A methionine, long, flexible and oily, sits among small residues and glutamates on a helix of our target, plant pyrroline-5-carboxylate reductase. Every structure and outcome described here comes from computation, with nothing measured at the bench.

The target sequence is: MEILPIPAESFKVGFIGAGKMAESIARGVVASGVLPPNRICTAVHSNLNRRDVFESFGVNVFSTSEEVVKESDVVIFSVKPQVVKKAVTELKSKLSKNKILVSVAAGIKLNDLQEWSGQDRFIRVMPNTPAAVGEAASVMSLGTGATEEDGAIVAMLFGAVGKILKADEKMFDAVTGLSGSGPAYIFLAIEALADGGVAAGLPRELALSLASQTVLGAATMVSKTGKHPGVLKDDVTSPGGTTIAGVHELEKGSFRATLMNAVVAAAKRSRELSQS

The starting design, a 73-residue helical minibinder, is: MLTREEIRRAAQRARDTPPGSPPQQRALKRLGAAYLAGQIGIRQAFRLLGGDLELKIAHVEAVREVRAEQARQ

Co-folded model of the target and the binder:
Amino acid sequence: MEILPIPAESFKVGFIGAGKMAESIARGVVASGVLPPNRICTAVHSNLNRRDVFESFGVNVFSTSEEVVKESDVVIFSVKPQVVKKAVTELKSKLSKNKILVSVAAGIKLNDLQEWSGQDRFIRVMPNTPAAVGEAASVMSLGTGATEEDGAIVAMLFGAVGKILKADEKMFDAVTGLSGSGPAYIFLAIEALADGGVAAGLPRELALSLASQTVLGAATMVSKTGKHPGVLKDDVTSPGGTTIAGVHELEKGSFRATLMNAVVAAAKRSRELSQS
Amino acid sequence: MLTREEIRRAAQRARDTPPGSPPQQRALKRLGAAYLAGQIGIRQAFRLLGGDLELKIAHVEAVREVRAEQARQ
Repeated sequence: MEILPIPAESFKVGFIGAGKMAESIARGVVASGVLPPNRICTAVHSNLNRRDVFESFGVNVFSTSEEVVKESDVVIFSVKPQVVKKAVTELKSKLSKNKILVSVAAGIKLNDLQEWSGQDRFIRVMPNTPAAVGEAASVMSLGTGATEEDGAIVAMLFGAVGKILKADEKMFDAVTGLSGSGPAYIFLAIEALADGGVAAGLPRELALSLASQTVLGAATMVSKTGKHPGVLKDDVTSPGGTTIAGVHELEKGSFRATLMNAVVAAAKRSRELSQS
Repeated sequence: MLTREEIRRAAQRARDTPPGSPPQQRALKRLGAAYLAGQIGIRQAFRLLGGDLELKIAHVEAVREVRAEQARQ
């Protein structure tokens, strides 16, 4: 059987699962101009609020997932991991090799997705929640029947909501520990910096604004300059100054070890969930 | 706005320069600007680029960067 090409400029994207991640991706694809909203669809059975959300920016909303599959060239499974097997299995008879299949579910391996769907044209993507503001850190891995052109199409879609990188699937548990859970570590860091600012005499609102902007600025310096973070740290650290005093307190508290251990612990937990 | 020849040349330069190099990034940004201006579609950009998936991903990132730059103006 031939694999039919996805039509240029006319391809359609459908979401199975109308949750927050699907909303983030759909909004980003529309806002960036990658696709017009009338080429995007999802299914909402009875939740009028979720239906209203997607319709509010022009996305087509059907009553059933079968309608989404029928109307889509790219089908994105954006249900919770616990529901993926059921969702894929129920749609098996509607799936074909003419469709690019994508899963964003954490912990669900390509081998299982391919077995449940009967299709090998599957791509696994691991985004993260900053997709909601167009700053996702996503990775993807191609299933055995997915072509490089299929990967480029998927990269275009997820590039609308952040950075997309290719990674071997065996790395996905480590990726989950780093960028999947990492927003939580950074939210804690922002909160702690703001609390420190308040303790140092700042009003709460100012402290929070400065803390979040400082984290954004430092991360942006690393990504845009390509310089090693240690060099950037040294560049802002004067002899006997305020910065080295603060850095020394972080070292006394084992800051680096704590972050390393958080990433490793989350990666181990992800591996445990993937294996059960 | 770029001419058809300039668009084709930007794609050729992106193919012919080392990955991640400043010349490649500049070429990818020129191609990305043409895409954002509506002069070419994404599939046409991918065909002009050719190459492996990594080059197409680099183009996607260049489009994202140009879009952000244009939004600040």

Every mutation is made in the binder, and each mutant is built from and compared with the best design so far. At first that is the starting design, which cannot be placed reliably on the target.

Q: Does predicted binding rise after L2M?

A: No, it stays about flat. One hydrophobic side chain replaces another in the binder's opening loop, and the binding mode remains unresolved. L2 stays.

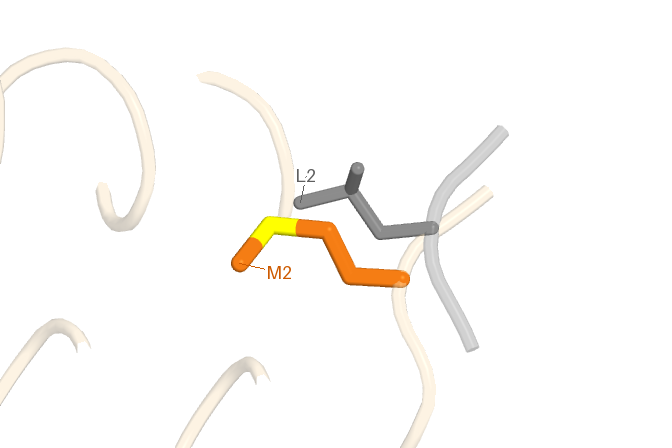
Close-up of L2M, with the old side chain gray and the new one orange; target residues would be blue, but none is near enough to draw. These views use one predicted model apiece and draw its polar contacts as dashes; only those that persist from model to model count as bonds in the text.

Q: Is V60W tolerated without loss of predicted affinity?

A: No, modelled affinity drops. Tryptophan adds considerable bulk to the binder's fourth helix, but neither version has a trustworthy placement, so no particular clash can be blamed. V60 stays.

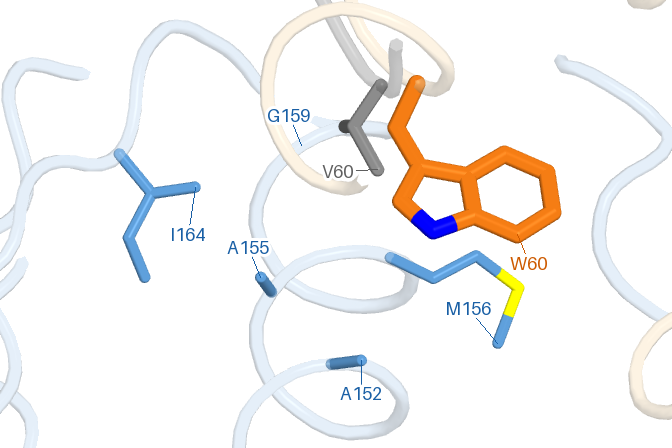
V60W with target residues A152, A155, M156, G159 and I164.

Q: What do L53V and R67E together mean for predicted target engagement?

A: Probably weaker engagement. In the fourth helix, a leucine shortens and a positive charge turns negative. No dependable contacts explain the loss, and the mutations cannot be judged separately. Both are dropped.

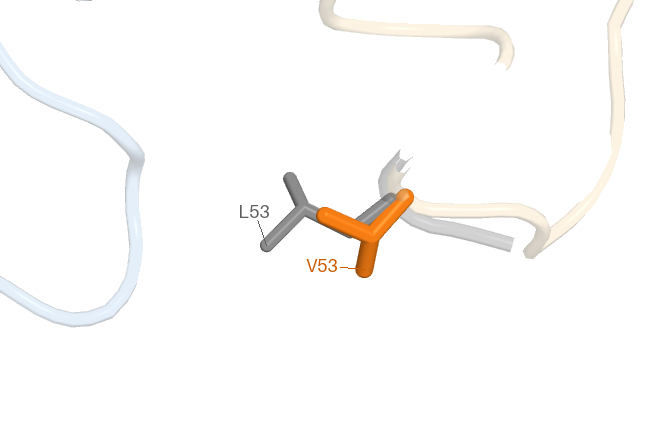
L53V, with the old binder laid onto the new pose and no target residue close enough to draw.

Q: Good or bad for predicted binding: R67Y?

A: Bad. A neutral aromatic ring replaces a flexible, charged side chain late in the fourth helix. Arginine may offer something useful here, but the docking is too uncertain to say what. R67 stays.

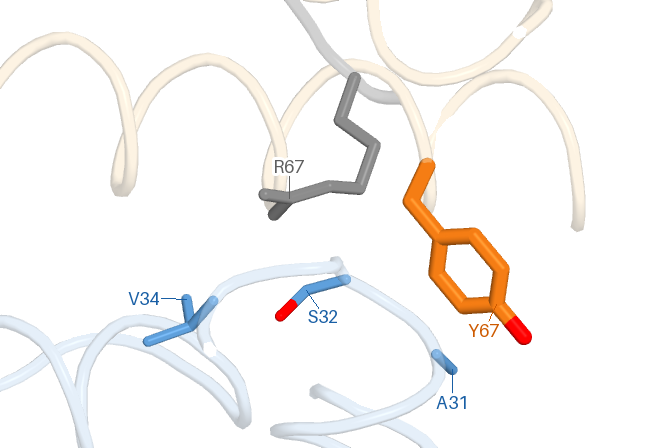
R67Y with target residues A31, S32 and V34.

Q: Does computed binding rise after E61V?

A: No, it falls. Valine removes a charge from the fourth helix and generally suits helices less well than glutamate. Either could matter, though there is no settled interface to check. E61 stays.

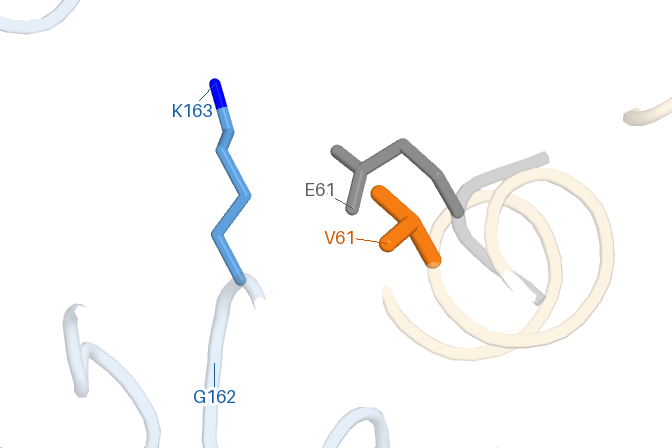
E61V with target residues G162 and K163.

Q: Is T17S tolerated without loss of modelled affinity?

A: Yes, with predicted affinity essentially unchanged. This binder loop residue keeps its hydroxyl and loses a methyl group, and the binder's placement is still uncertain. The mutation is not carried forward.

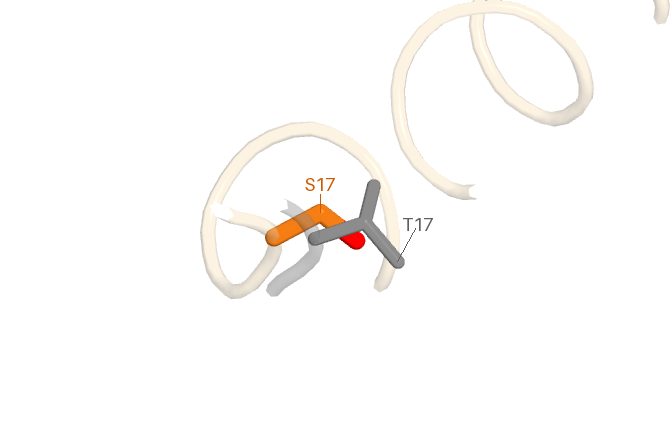
T17S, with no target residue near enough to show.

Q: What is the predicted consequence of H59F for target engagement?

A: Probably stronger engagement. A polar ring on the fourth helix becomes a hydrophobic one. The earlier design has no reliable placement, and F59 makes no consistent contact with the target in this mutant, so contacts do not explain the gain. This becomes the best design so far.

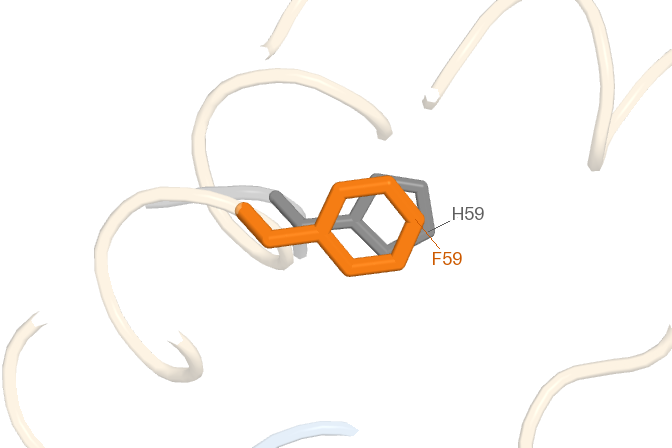
H59F, with no target residue within drawing distance.

Q: Good or bad for modelled binding: L31H with G32A?

A: Good. Neither of these second-helix positions touches the target consistently, before or after. Alanine may steady the helix better than glycine does, but the credit belongs to the pair. Both join H59F in the best design so far.

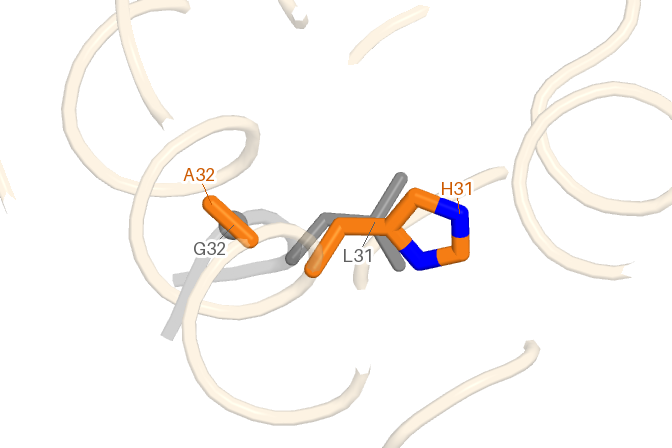
L31H and G32A, with no target residue close enough to appear.

Q: Does predicted binding rise after R67F?

A: No, it falls sharply. In the best design so far, binder R67 rests against target S32 and hydrogen-bonds to its backbone. Phenylalanine's side chain cannot make that bond, and the mutant no longer docks convincingly. Since tyrosine also fares poorly here, arginine's reach and hydrogen-bonding tip probably matter. R67 stays.

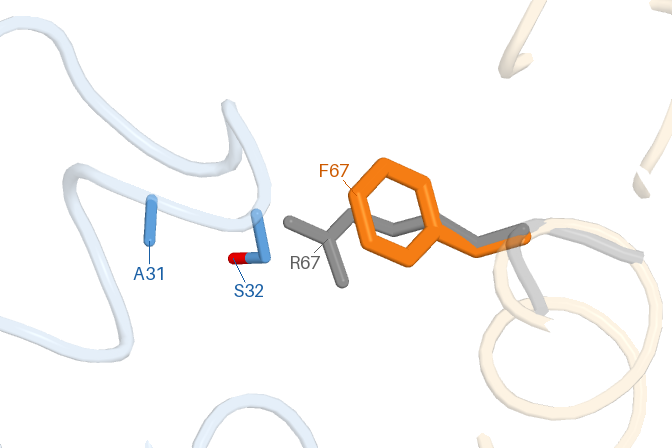
R67F with target residues A31 and S32.

Q: Is K56F tolerated without loss of predicted affinity?

A: Yes, and computed affinity even improves greatly. On the binder's fourth helix, K56 lies against target A152, whereas F56 covers both A152 and M156. A small alanine leaves room for a ring, and methionine's pliable, sulfur-bearing side chain sits well against an aromatic face. Covering that patch without burying a charge plausibly explains the gain.

The binder's third helix also changes partners. Its I42 gains target I153, its F46 trades target M156 for E148 and E149, and its R43 leaves target E9. K56F is carried into the best design so far.

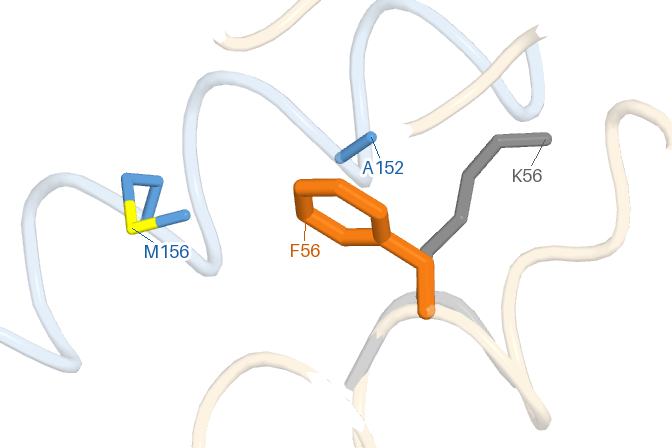
K56F with target residues A152 and M156.

Q: How are Q44I and F59I together expected to affect target engagement?

A: Probably much weaker engagement. Binder Q44, on the third helix, touches target I3, and binder F59 now leans on target M156. With isoleucine at both positions, the binder has no dependable placement. Losing a ring beside the methionine may hurt, but either mutation could be responsible. Neither is kept.

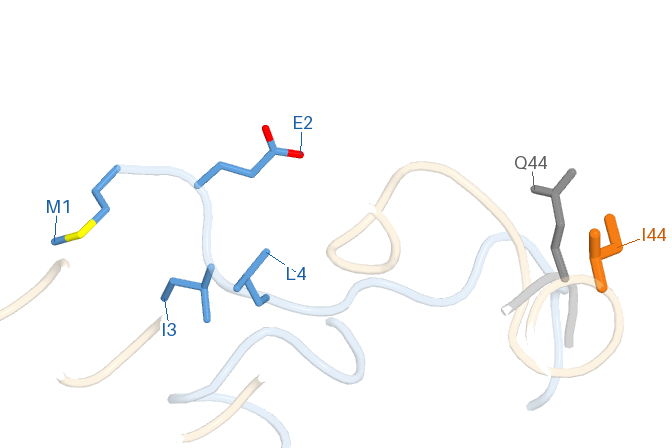
Q44I with target residues M1, E2, I3 and L4.

Q: Good or bad for computed binding: R64Y?

A: Bad. Binder R64, on the fourth helix, forms a salt bridge with target E135, lies over G159 and G162, and hydrogen-bonds to the G162 backbone. Tyrosine instead meets target S32, V34, M156, G159 and A160, and bonds to the M156 backbone.

The binder shifts as well. Its R67 gains contact with target I3 and a hydrogen bond to the backbone of target A31, while its E54 loses a salt bridge to target K166. The new contacts apparently fail to repay the lost charge pairs. R64 stays.

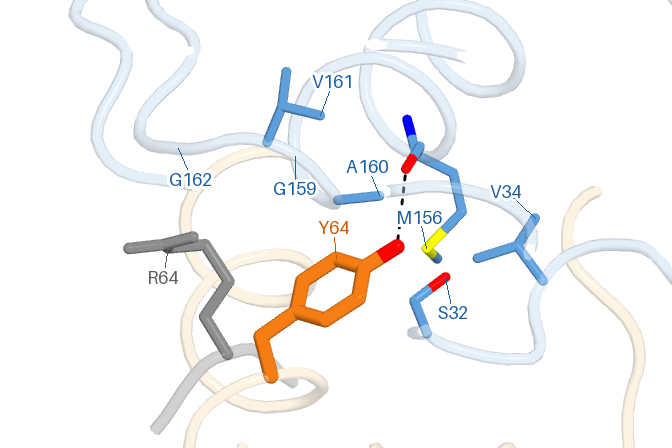
R64Y with target residues including S32, V34, M156, G159 and G162.

Q: Does modelled binding rise after I57L?

A: No, it stays roughly level. Binder I57, on the fourth helix, only grazes target A155, I164 and K166. Leucine settles against target L165 and K166, but binder L53 loses touch with target L142. The gain and loss may cancel, and I57 stays.

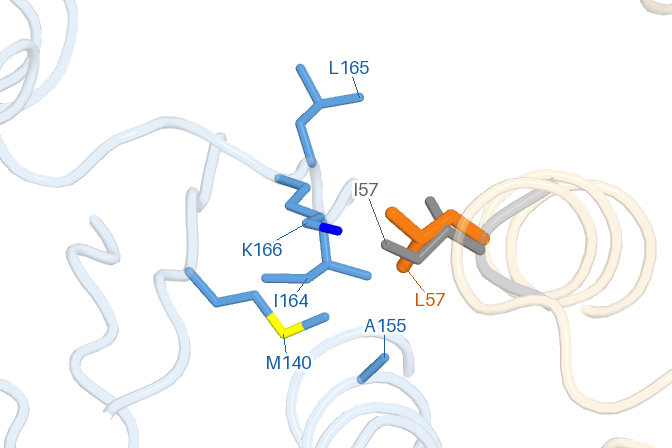
I57L with target residues M140, A155, I164, L165 and K166.

Q: Are Q44M and D52L tolerated without loss of predicted affinity?

A: No, predicted affinity drops steeply. Beforehand, binder Q44 meets target I3, and binder D52, in a loop, just brushes target E148. Making both hydrophobic leaves no credible docking. Position 44 is again changed in a poor mutant, but its own effect is not isolated. Both mutations are dropped.

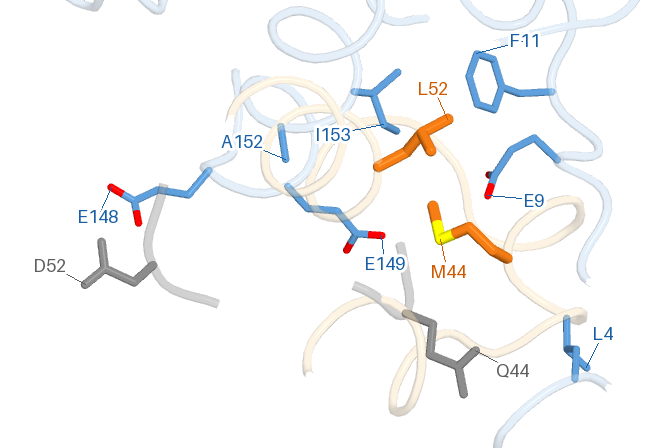
The Q44M and D52L mutant laid onto the earlier design's pose, with target residues L4, E9, F11, E148, E149, A152 and I153.

Q: What follows for predicted target engagement from R43K with R64L?

A: Probably far weaker engagement. On the binder's third helix, K43 still touches target E149 but lacks the salt bridge that arginine makes, despite having the same charge. Binder L64 merely skims target G159 and G162, giving up the E135 salt bridge and the backbone hydrogen bond. These polar losses probably explain the decline, though each mutation's share is unknown. Both arginines stay.

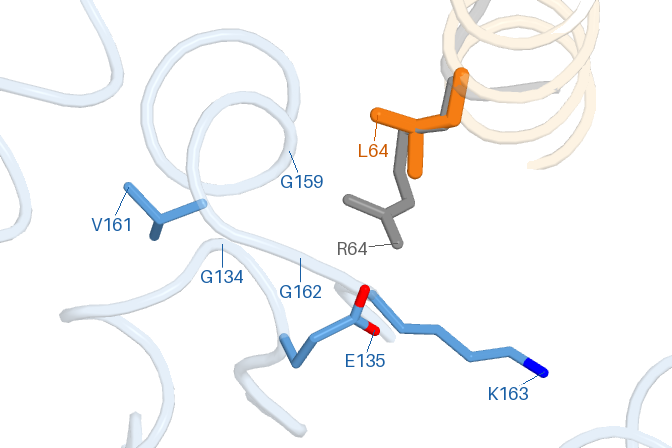
R64L with target residues G134, E135, G159, V161, G162 and K163.

The best design overall carries L31H, G32A, K56F and H59F. It has a confidently modelled interface and is predicted to bind far better than the start.

Its sequence is: MLTREEIRRAAQRARDTPPGSPPQQRALKRHAAAYLAGQIGIRQAFRLLGGDLELFIAFVEAVREVRAEQARQ

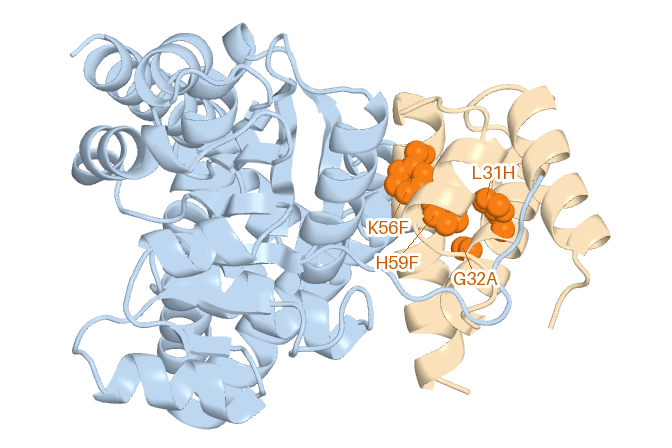
The whole final complex, with the target pale blue, the binder pale orange and the side chains that differ from the start as orange spheres.

The predictions favor a binder that covers the target helix around A152 and M156 with hydrophobic side chains. Phenylalanine at binder position 56 has the clearest support, and phenylalanine at 59 also helps. Binder Y35, I42 and V60 join them around target M156, while binder F46 and L53 cover target E148 and A152. Binder H31 and A32 help as a pair, apparently indirectly.

Around this patch, the predictions favor long polar side chains with matching partners: binder R64 for target E135 and the G162 backbone, binder R67 for the target S32 backbone, binder R43 for target E149, and binder E54 for target K166. Of these, only R64 and R67 are supported by single mutations.

The predictions argue against trading those two arginines for aromatic rings and, less conclusively, against making binder Q44 hydrophobic. Tryptophan at binder position 60 and valine at 61 are also disfavored, though only tested before the interface takes shape. The favored arrangement puts aromatic rings beside the target's methionine and keeps the salt bridges and backbone hydrogen bonds around them.